# Shaping a nanobody against a Vibrio YqcC-like protein

The nanobody in this example covers a surface of helices and loops on a YqcC-like domain-containing protein from Vibrio. An aromatic, hydrophobic patch lies between a loop rich in serine and glutamine and a polar helical edge bearing an arginine.

Target sequence: MVPYLPISSRFFFMSKYYQLNQSLNELEQCLKMLQLWQDRPPSVQDLSSQQPFAVDTLLPEQWLQWIFIPQMRQRMLTATVPSGFAMTPYFIEAWQDNPGYQPVIATLIKIEEHCRGA

Starting nanobody: EVQLVESGGGLVQAGGSLRLSCAASGFTYRIISMDWYRQAPGKQRVVVASIIIRDIITYSNSVKGRFTISRDNAKNTVYLQMNSLKPEDTAVYYCAADEYVTPDEIKTYWGQGTQVTVSS

The two are predicted to dock like this:
């Protein structure tokens, strides 16, 4: 196992994932601007949900902040970012009564596009 | 410490099927992602299929439509059903899993691997 990459290798991976990294930062900023970003984490029990998207314990924005963004950032560091996934249908359905959240959905589409061939 | 145990590898004729299993045990927190990788002789280890963040399923292009990843959440076990096997699928198959400790600490563990050999 290679727990730490050399500095030059980390710079290479950051260049490879530059657009993905920018889109994850944009997602964080969208959530903050919409007052959806929380200062305190959900409980350990809520974070441990076995349901898809933690629908039984987390709001969609909580899943993004506390589960999705951390997992994606960790996978960029280890060069194991998944490819060919689609998550936006869940958010489109969950937020169909919240048109003000469309900027978040647009950012999620960008993230999916940056992961299409990754 | 987390242990991942792969099983189900072996020798099979082209066009045949195999089902791999990977059972996770010894974790303190929750396993949120499980992946299958493979490494053919002389090549880099590459991802084959993933269940990410419990429910996002992805496949490499080379196995789409032939391989299916699934998970038994009660057993913390991931499966890889491999159909229509080709000699090009010959590799050591590795299971990997991510343990979510905190939002800032996600730990990745690897199994020892199981050999899959597809004869023509």
């Amino acid at each position: 196992m290679v727990p730490y990459l050399p500095i030059s290798s980390r710079f290479f991976f950051m260049s490879k994932y530059y657009q993905l990294n920018q889109s994850l930062n944009e997602l964080e900023q969208c959530l903050k601007m919409l007052q959806l970003w929380q200062d305190r984490p959900p409980s350990v029990q809520d974070l441990s949900s076995q349901q898809p998207f933690a629908v039984d314990t987390l709001l969609p924005e909580q899943w993004l902040q506390w589960i999705f963004i951390p997992q994606m950032r960790q996978r960029m560091l280890t060069a194991t970012v998944p490819s060919g996934f689609a998550m936006t249908p869940y958010f489109i359905e969950a937020w169909q009564d919240n048109p003000g959240y469309q900027p978040v959905i647009a950012t999620l589409i960008k993230i999916e596009e940056h992961c299409r061939g990754a | 410490e987390v242990q991942l145990v792969e099983s189900g590898g072996g020798l099979v004729q082209a066009g045949g099927s195999l089902r791999l299993s990977c059972a996770a045990s010894g974790f303190t927190y929750r396993i949120i992602s499980m992946d299958w990788y493979r490494q053919a002789p002389g090549k880099q280890r590459v991802v084959v299929a993933s269940i990410i963040i419990r429910d996002i399923i992805t496949y490499s292009n080379s196995v789409k439509g032939r391989f299916t990843i699934s998970r038994d959440n009660a057993k913390n076990t991931v499966y890889l059903q491999m159909n229509s096997l080709k000699p090009e699928d010959t590799a050591v198959y590795y299971c990997a899993a991510d343990e979510y400790v905190t939002p800032d600490e996600i730990k990745t563990y690897w199994g020892q691997g199981t050999q899959v050999t597809v004869s023509s």

All structures are computed, and each verdict rests on a prediction about the interface, not on a measured affinity. Numbering runs sequentially along each chain and follows no antibody scheme.

Of the binder's three recognition loops, CDR2 covers the hydrophobic patch, setting I53 against target W63, I67 and F68. D35 in CDR1 and D98 in CDR3 form salt bridges with target R75. Every swap is made in the binder and judged against the working design, the best so far.

## 1. Positions 32 and 58

Swapping I to V at position 32 and T to S at position 58 is predicted to be very damaging. Binder I32 only grazes target Q71, whereas T58 rests on target P82, S83 and F85. Each swap removes a methyl group, which may loosen packing, but no reliable pose emerges to show which matters.

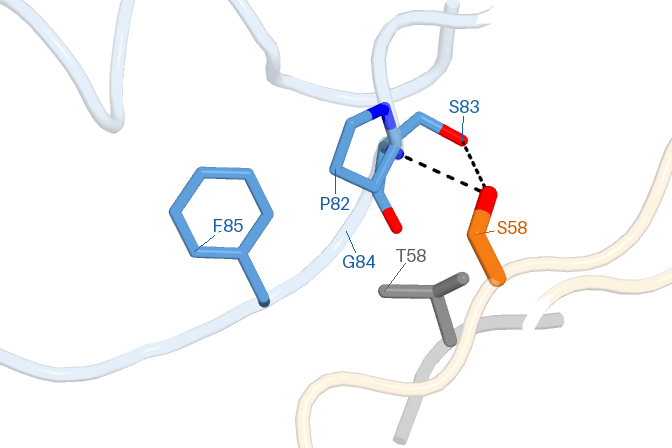
T to S at position 58, with the old side chain gray, the new one orange, and target P82, S83 and F85 blue. Only one of the repeated predictions is pictured each time, with dashes for its possible hydrogen bonds; the text follows the consensus of the predictions, so the two can differ.

## 2. Positions 53, 55 and 100

This design swaps I to A at position 53, D to R at position 55 and Y to V at position 100. It comes out far behind in the prediction, with its placement uncertain. Originally, I53 covers the hydrophobic patch, D55 touches target P52, and Y100 hydrogen-bonds to the backbone of target W66. Alanine plausibly leaves the patch underfilled, though the other swaps may contribute.

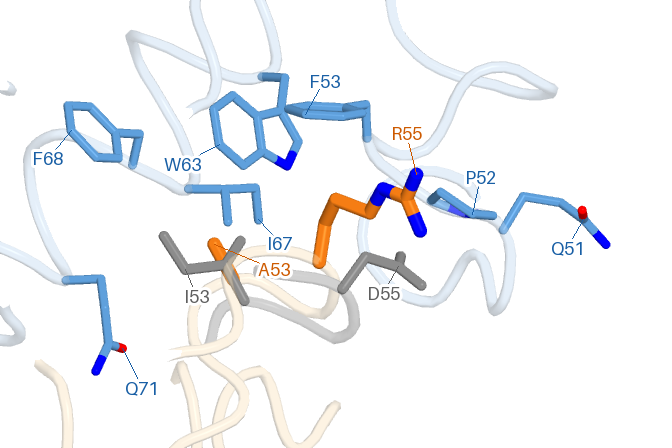
I to A at position 53 and D to R at position 55, near target P52, W63, I67 and F68.

## 3. Positions 98, 100 and 108

Combining D to E at position 98, Y to I at position 100 and T to F at position 108 is computed to be strongly unfavorable. Glutamate keeps the charge of D98 but may fit less neatly between target Q71 and R75. Isoleucine lacks tyrosine's hydroxyl, and phenylalanine adds bulk where T108 skims target Q74. Without a dependable pose, the cause stays open.

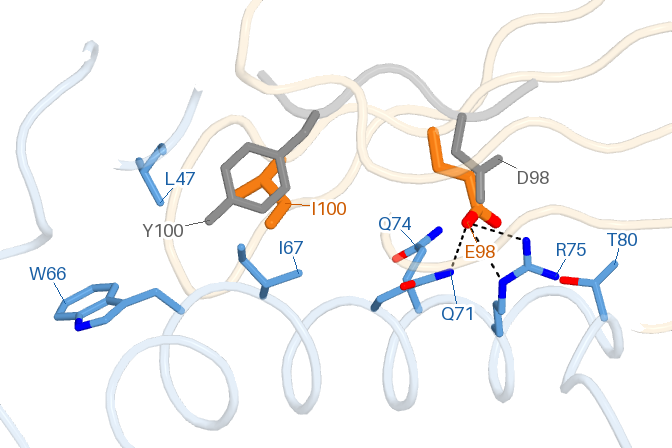
D to E at position 98 and Y to I at position 100, with target W66, Q71 and R75.

## 4. Positions 32, 55 and 100

With I to V at position 32, D to P at position 55 and Y to G at position 100, the design falls far behind in the prediction. The old residues meet target Q71 (faintly), P52 and W66, respectively; the new ones cannot be placed with confidence. Proline restricts a backbone and glycine frees it, so either may disturb a loop.

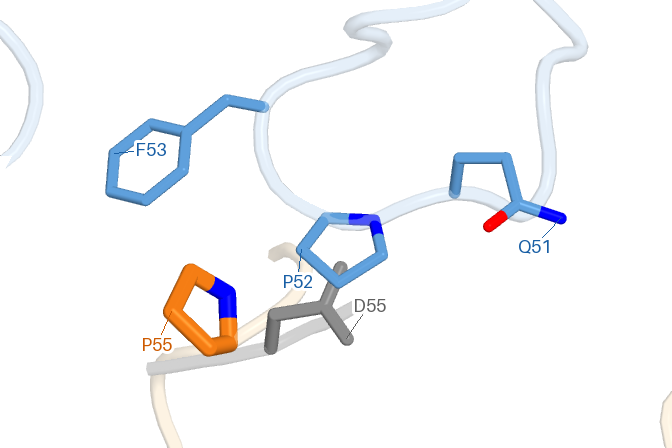
D to P at position 55, beside target Q51, P52 and F53.

## 5. Positions 35, 56 and 108

The swaps D to L at position 35, I to T at position 56 and T to V at position 108 are predicted to be severely damaging. No convincing complex forms. Leucine cannot keep the salt bridge to target R75, and threonine brings a hydroxyl where I56 meets target W63 and F85. Either seems a likelier cause than changing the peripheral T108.

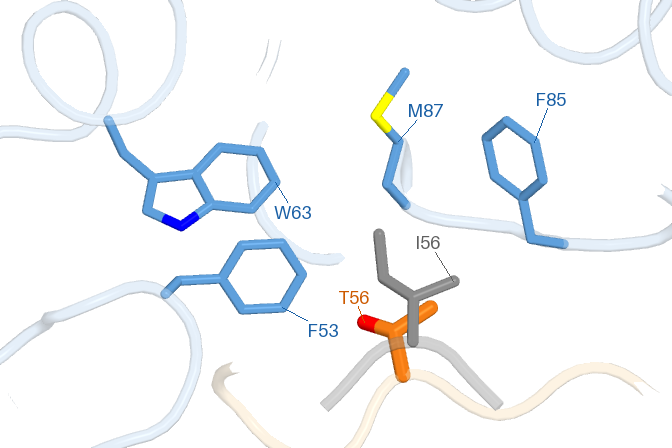
I to T at position 56, overlaid on the earlier pose near target W63 and F85.

## 6. Positions 54 and 108

Pairing R to K at position 54 with T to R at position 108 is computed to be highly unfavorable. Binder R54 hydrogen-bonds to target Q50 and the backbone of target S49, a pattern lysine may not reproduce despite its matching charge. The pose is unresolved, so the new arginine, at a position close to target Q74, could also be responsible.

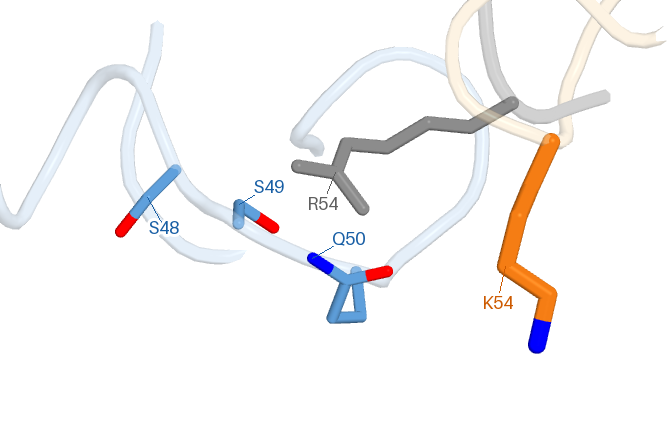
R to K at position 54, alongside target S48, S49 and Q50.

## 7. Position 54

The lone swap R to A at position 54 comes out far behind in the prediction. Alanine's side chain cannot hydrogen-bond to target S49 or Q50, and the binder finds no reliable pose. With its present neighbors, CDR2 appears to depend on this polar attachment.

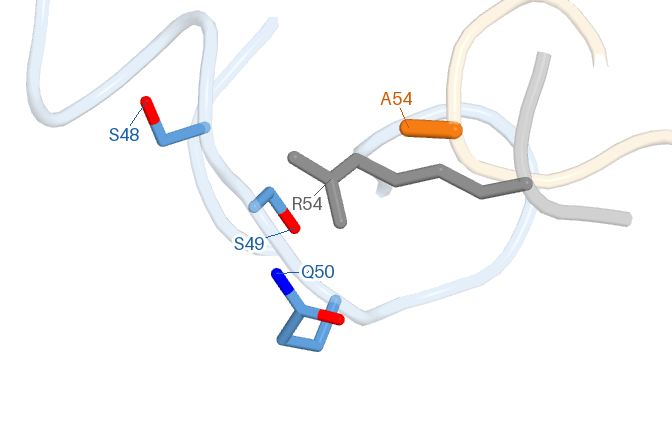
R to A at position 54, facing target S48, S49 and Q50.

## 8. Positions 33 and 106

Changing S to E at position 33 and I to W at position 106 is predicted to be very damaging. Binder S33 hydrogen-bonds to target Q71, while I106 lies against target P70, Q71 and Q74. Both replacements are larger and may crowd this helix, although no trustworthy pose confirms it.

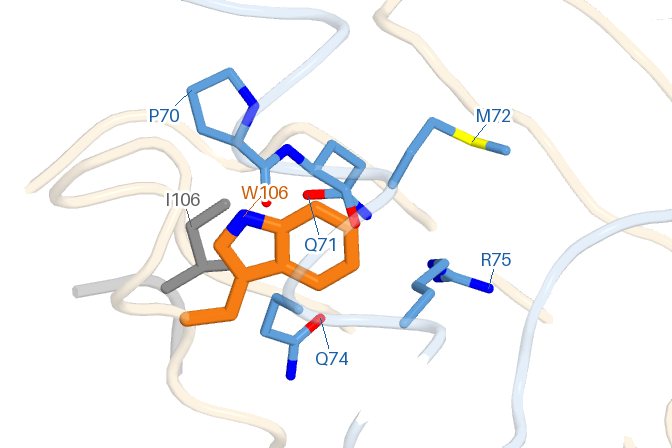
I to W at position 106, superimposed on the earlier pose by target P70, Q71 and Q74.

## 9. Positions 56 and 98

Here I to L at position 56 accompanies D to T at position 98, and the pair is computed to be strongly unfavorable. The new contacts are uncertain. Leucine branches differently from isoleucine and may fit target W63 and F85 poorly, while threonine may be too short to reach both target Q71 and R75.

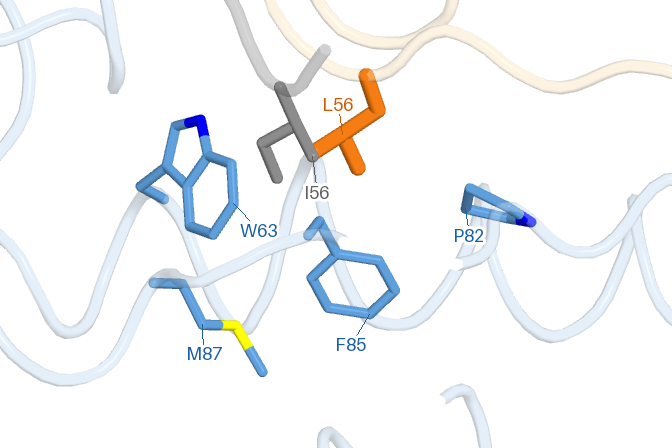
I to L at position 56, among target W63, P82 and F85.

## 10. Positions 53, 55 and 98

A design with I to F at position 53, D to A at position 55 and D to E at position 98 lands far behind in the prediction. It has no well-defined pose. A rigid ring may overfill the space I53 occupies on the hydrophobic patch, but the changes beside target P52 and R75 prevent a firm assignment.

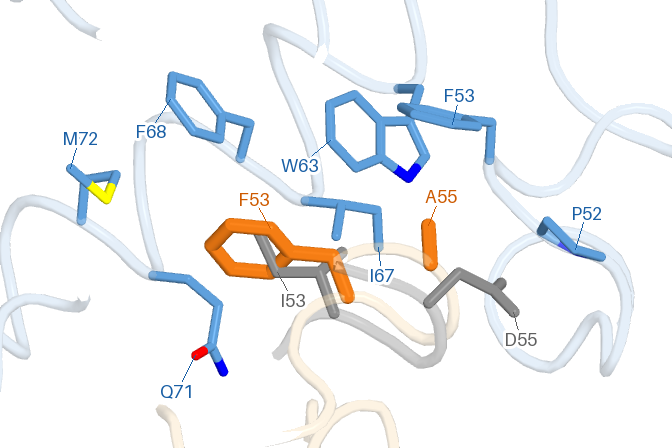
I to F at position 53 and D to A at position 55, with target P52, W63 and F68.

## 11. Positions 56 and 98

Swapping I to F at position 56 and D to P at position 98 is predicted to be severely damaging. Phenylalanine adds bulk beside target W63 and F85, and proline offers no polar side chain to target Q71 or R75. Either could explain why no credible pose appears. The starting nanobody remains the working design.

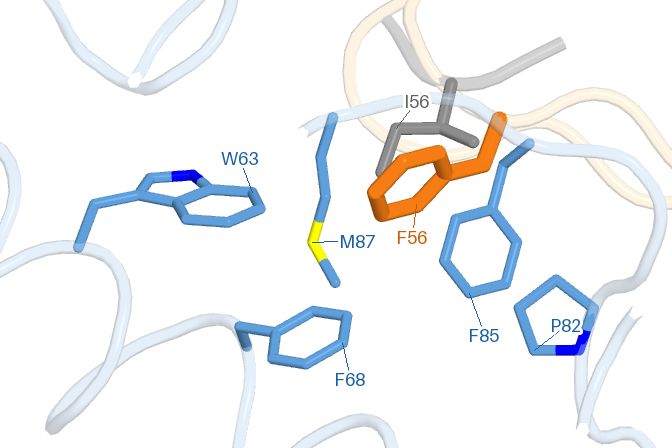
I to F at position 56, near target W63, F68 and F85.

## 12. Position 55

The lone swap D to Y at position 55 comes out ahead in the prediction. Aspartate touches only target P52; tyrosine keeps that contact, reaches target F53 and hydrogen-bonds to the backbone of target A86. An uncharged side chain with more nonpolar surface probably suits these proline and phenylalanine rings better.

Nearby, binder I32 and I52 settle against target Q71 and I56 gains target P82, while T58 loses target F85. Y55 joins the working design.

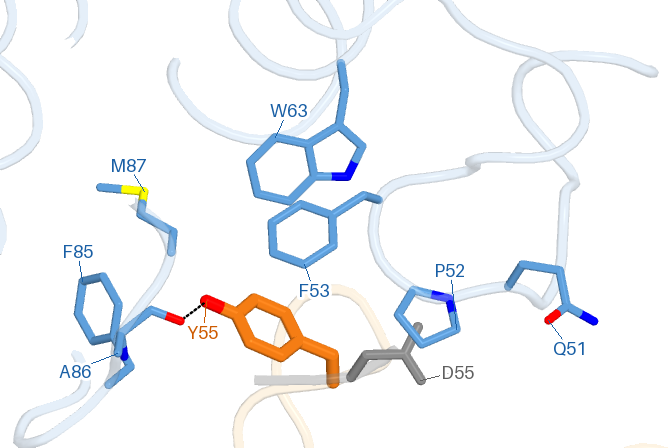
D to Y at position 55, with target P52, F53, W63 and A86.

## 13. Positions 98 and 100

Together, D to Q at position 98 and Y to I at position 100 are predicted to be advantageous. Glutamine gives up the salt bridge but hydrogen-bonds to both target Q71 and R75. Isoleucine trades tyrosine's packing and backbone hydrogen bond at target W66 for nonpolar contact with target I67 and P70.

Elsewhere, the backbone of binder Y29 bonds to target S48, I32 meets target I67, and framework V47 meets target T80, though Y55 loses its bond to target A86. Both swaps carry forward, and neither can take sole credit. I100 also appears in design 3, so a losing combination need not condemn each member.

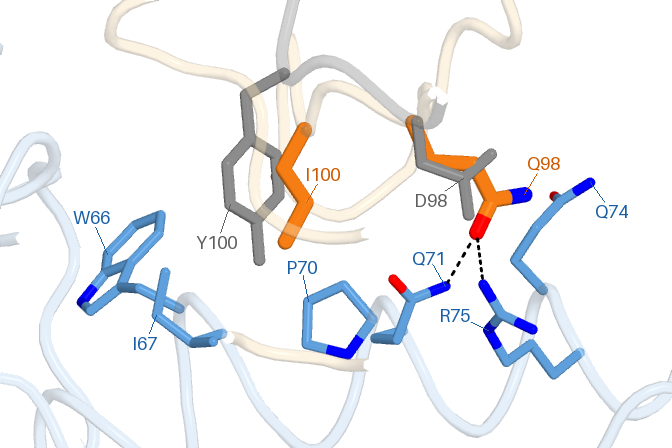
D to Q at position 98 and Y to I at position 100, with target I67, P70, Q71 and R75.

## 14. Positions 54, 55 and 107

The combination of R to A at position 54, Y to V at position 55 and K to E at position 107 is computed to be favorable. Alanine loses arginine's hold on target S49 but still touches target Q50. Valine keeps the contacts that tyrosine now makes with target P52, F53 and W63, so a ring seems unnecessary. Neither residue at position 107 touches the target consistently.

CDR1 also readjusts. Binder R30 leans on target Q50, the I31 backbone hydrogen-bonds to it, and I32 moves from target I67 to S48, which binder Y29 releases. This new grip on the target loop may explain why A54, damaging in design 7, is tolerated here. All three swaps enter the working design.

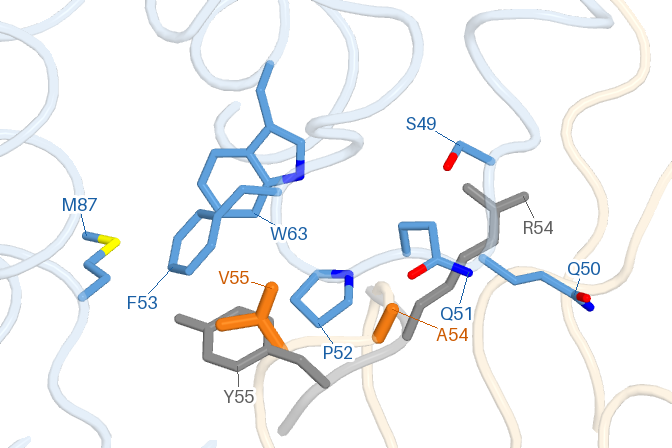
R to A at position 54 and Y to V at position 55, with target Q50, P52, F53 and W63.

## 15. Positions 29 and 53

With Y to F at position 29 and I to L at position 53, the design comes out far behind in the prediction. Binder F29 keeps target V44 but loses target Q45, while L53 touches the same residues as I53. Binder I32 and A54 lose contact with target S48 and Q50, respectively, and T58 loses its bond to the backbone of target S83. The missing hydroxyl or altered branching may unsettle the fit, but the local contacts hardly explain so large a decline.

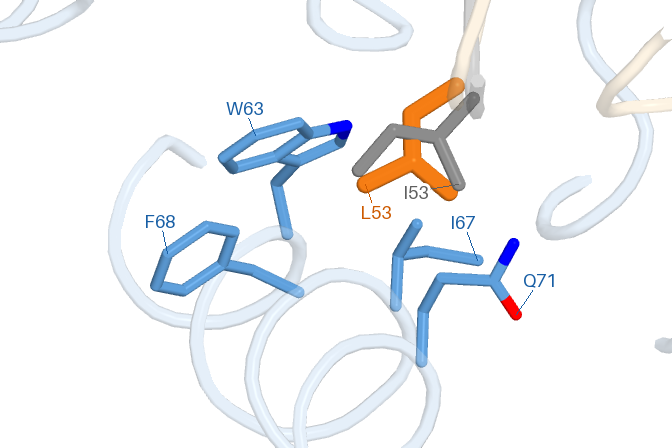
I to L at position 53, against target W63, I67, F68 and Q71.

## 16. Positions 29, 32 and 103

Swapping Y to F at position 29, I to S at position 32 and P to S at position 103 is predicted to be very damaging. The binder shifts: F29 leaves target V44 and Q45, and S32 exchanges packing on target S48 for a hydrogen bond to target Q71. Where P103 nestles against target P41, V44 and L47, serine merely brushes target Q74.

Framework R71 and N73 take over target Q50 from CDR1, and binder D35 loses its salt bridge to target R75. The new polar contacts apparently fail to repay these losses.

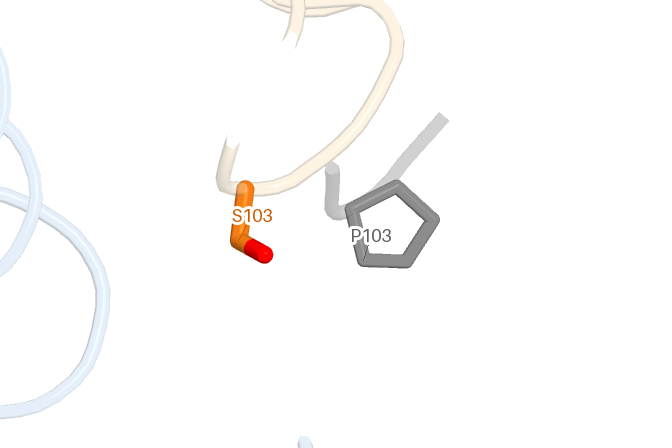
P to S at position 103, with the old binder overlaid on the new pose and no target residue near enough to draw.

## What the target asks of a binder

Design 14 is the best overall, far ahead of the start in the prediction. It carries A54, V55, Q98, I100 and E107.

Final nanobody: EVQLVESGGGLVQAGGSLRLSCAASGFTYRIISMDWYRQAPGKQRVVVASIIIAVIITYSNSVKGRFTISRDNAKNTVYLQMNSLKPEDTAVYYCAAQEIVTPDEIETYWGQGTQVTVSS

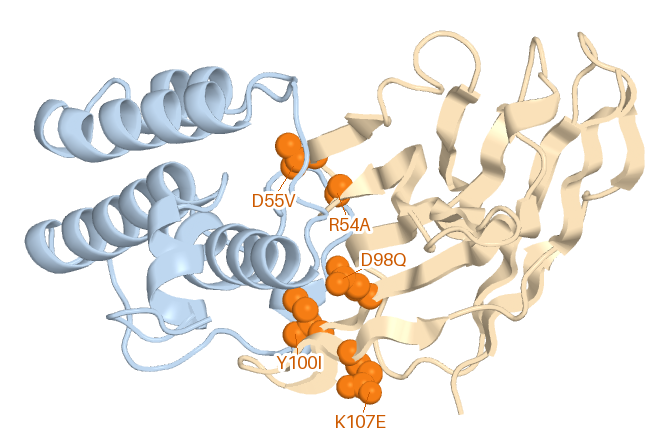
The final complex, with the target pale blue, the binder pale orange and side chains that differ from the start as orange spheres.

The predictions favor a hydrophobic CDR2: I53 on target W63, I67 and F68, I56 on target P82 and F85, and valine or tyrosine at position 55 on target P52 and F53. In CDR3, nonpolar I100 and P103 end up against target L47.

Around this core they favor polar partners. Binder D35 pairs with target R75, Q98 hydrogen-bonds to target Q71, Q74 and R75, and T58 bonds to target S83. The target loop around Q50 appears to need hydrogen bonding too, whether from binder R54 or the CDR1 backbone.

They argue against removing R54 without such a substitute. They also discourage reshaping I53 or I56, neutralizing D35, or trimming Y29, T58 or P103, although these warnings rest on combined swaps. Even conservative replacements deserve caution, and a swap is best judged alongside its neighbors.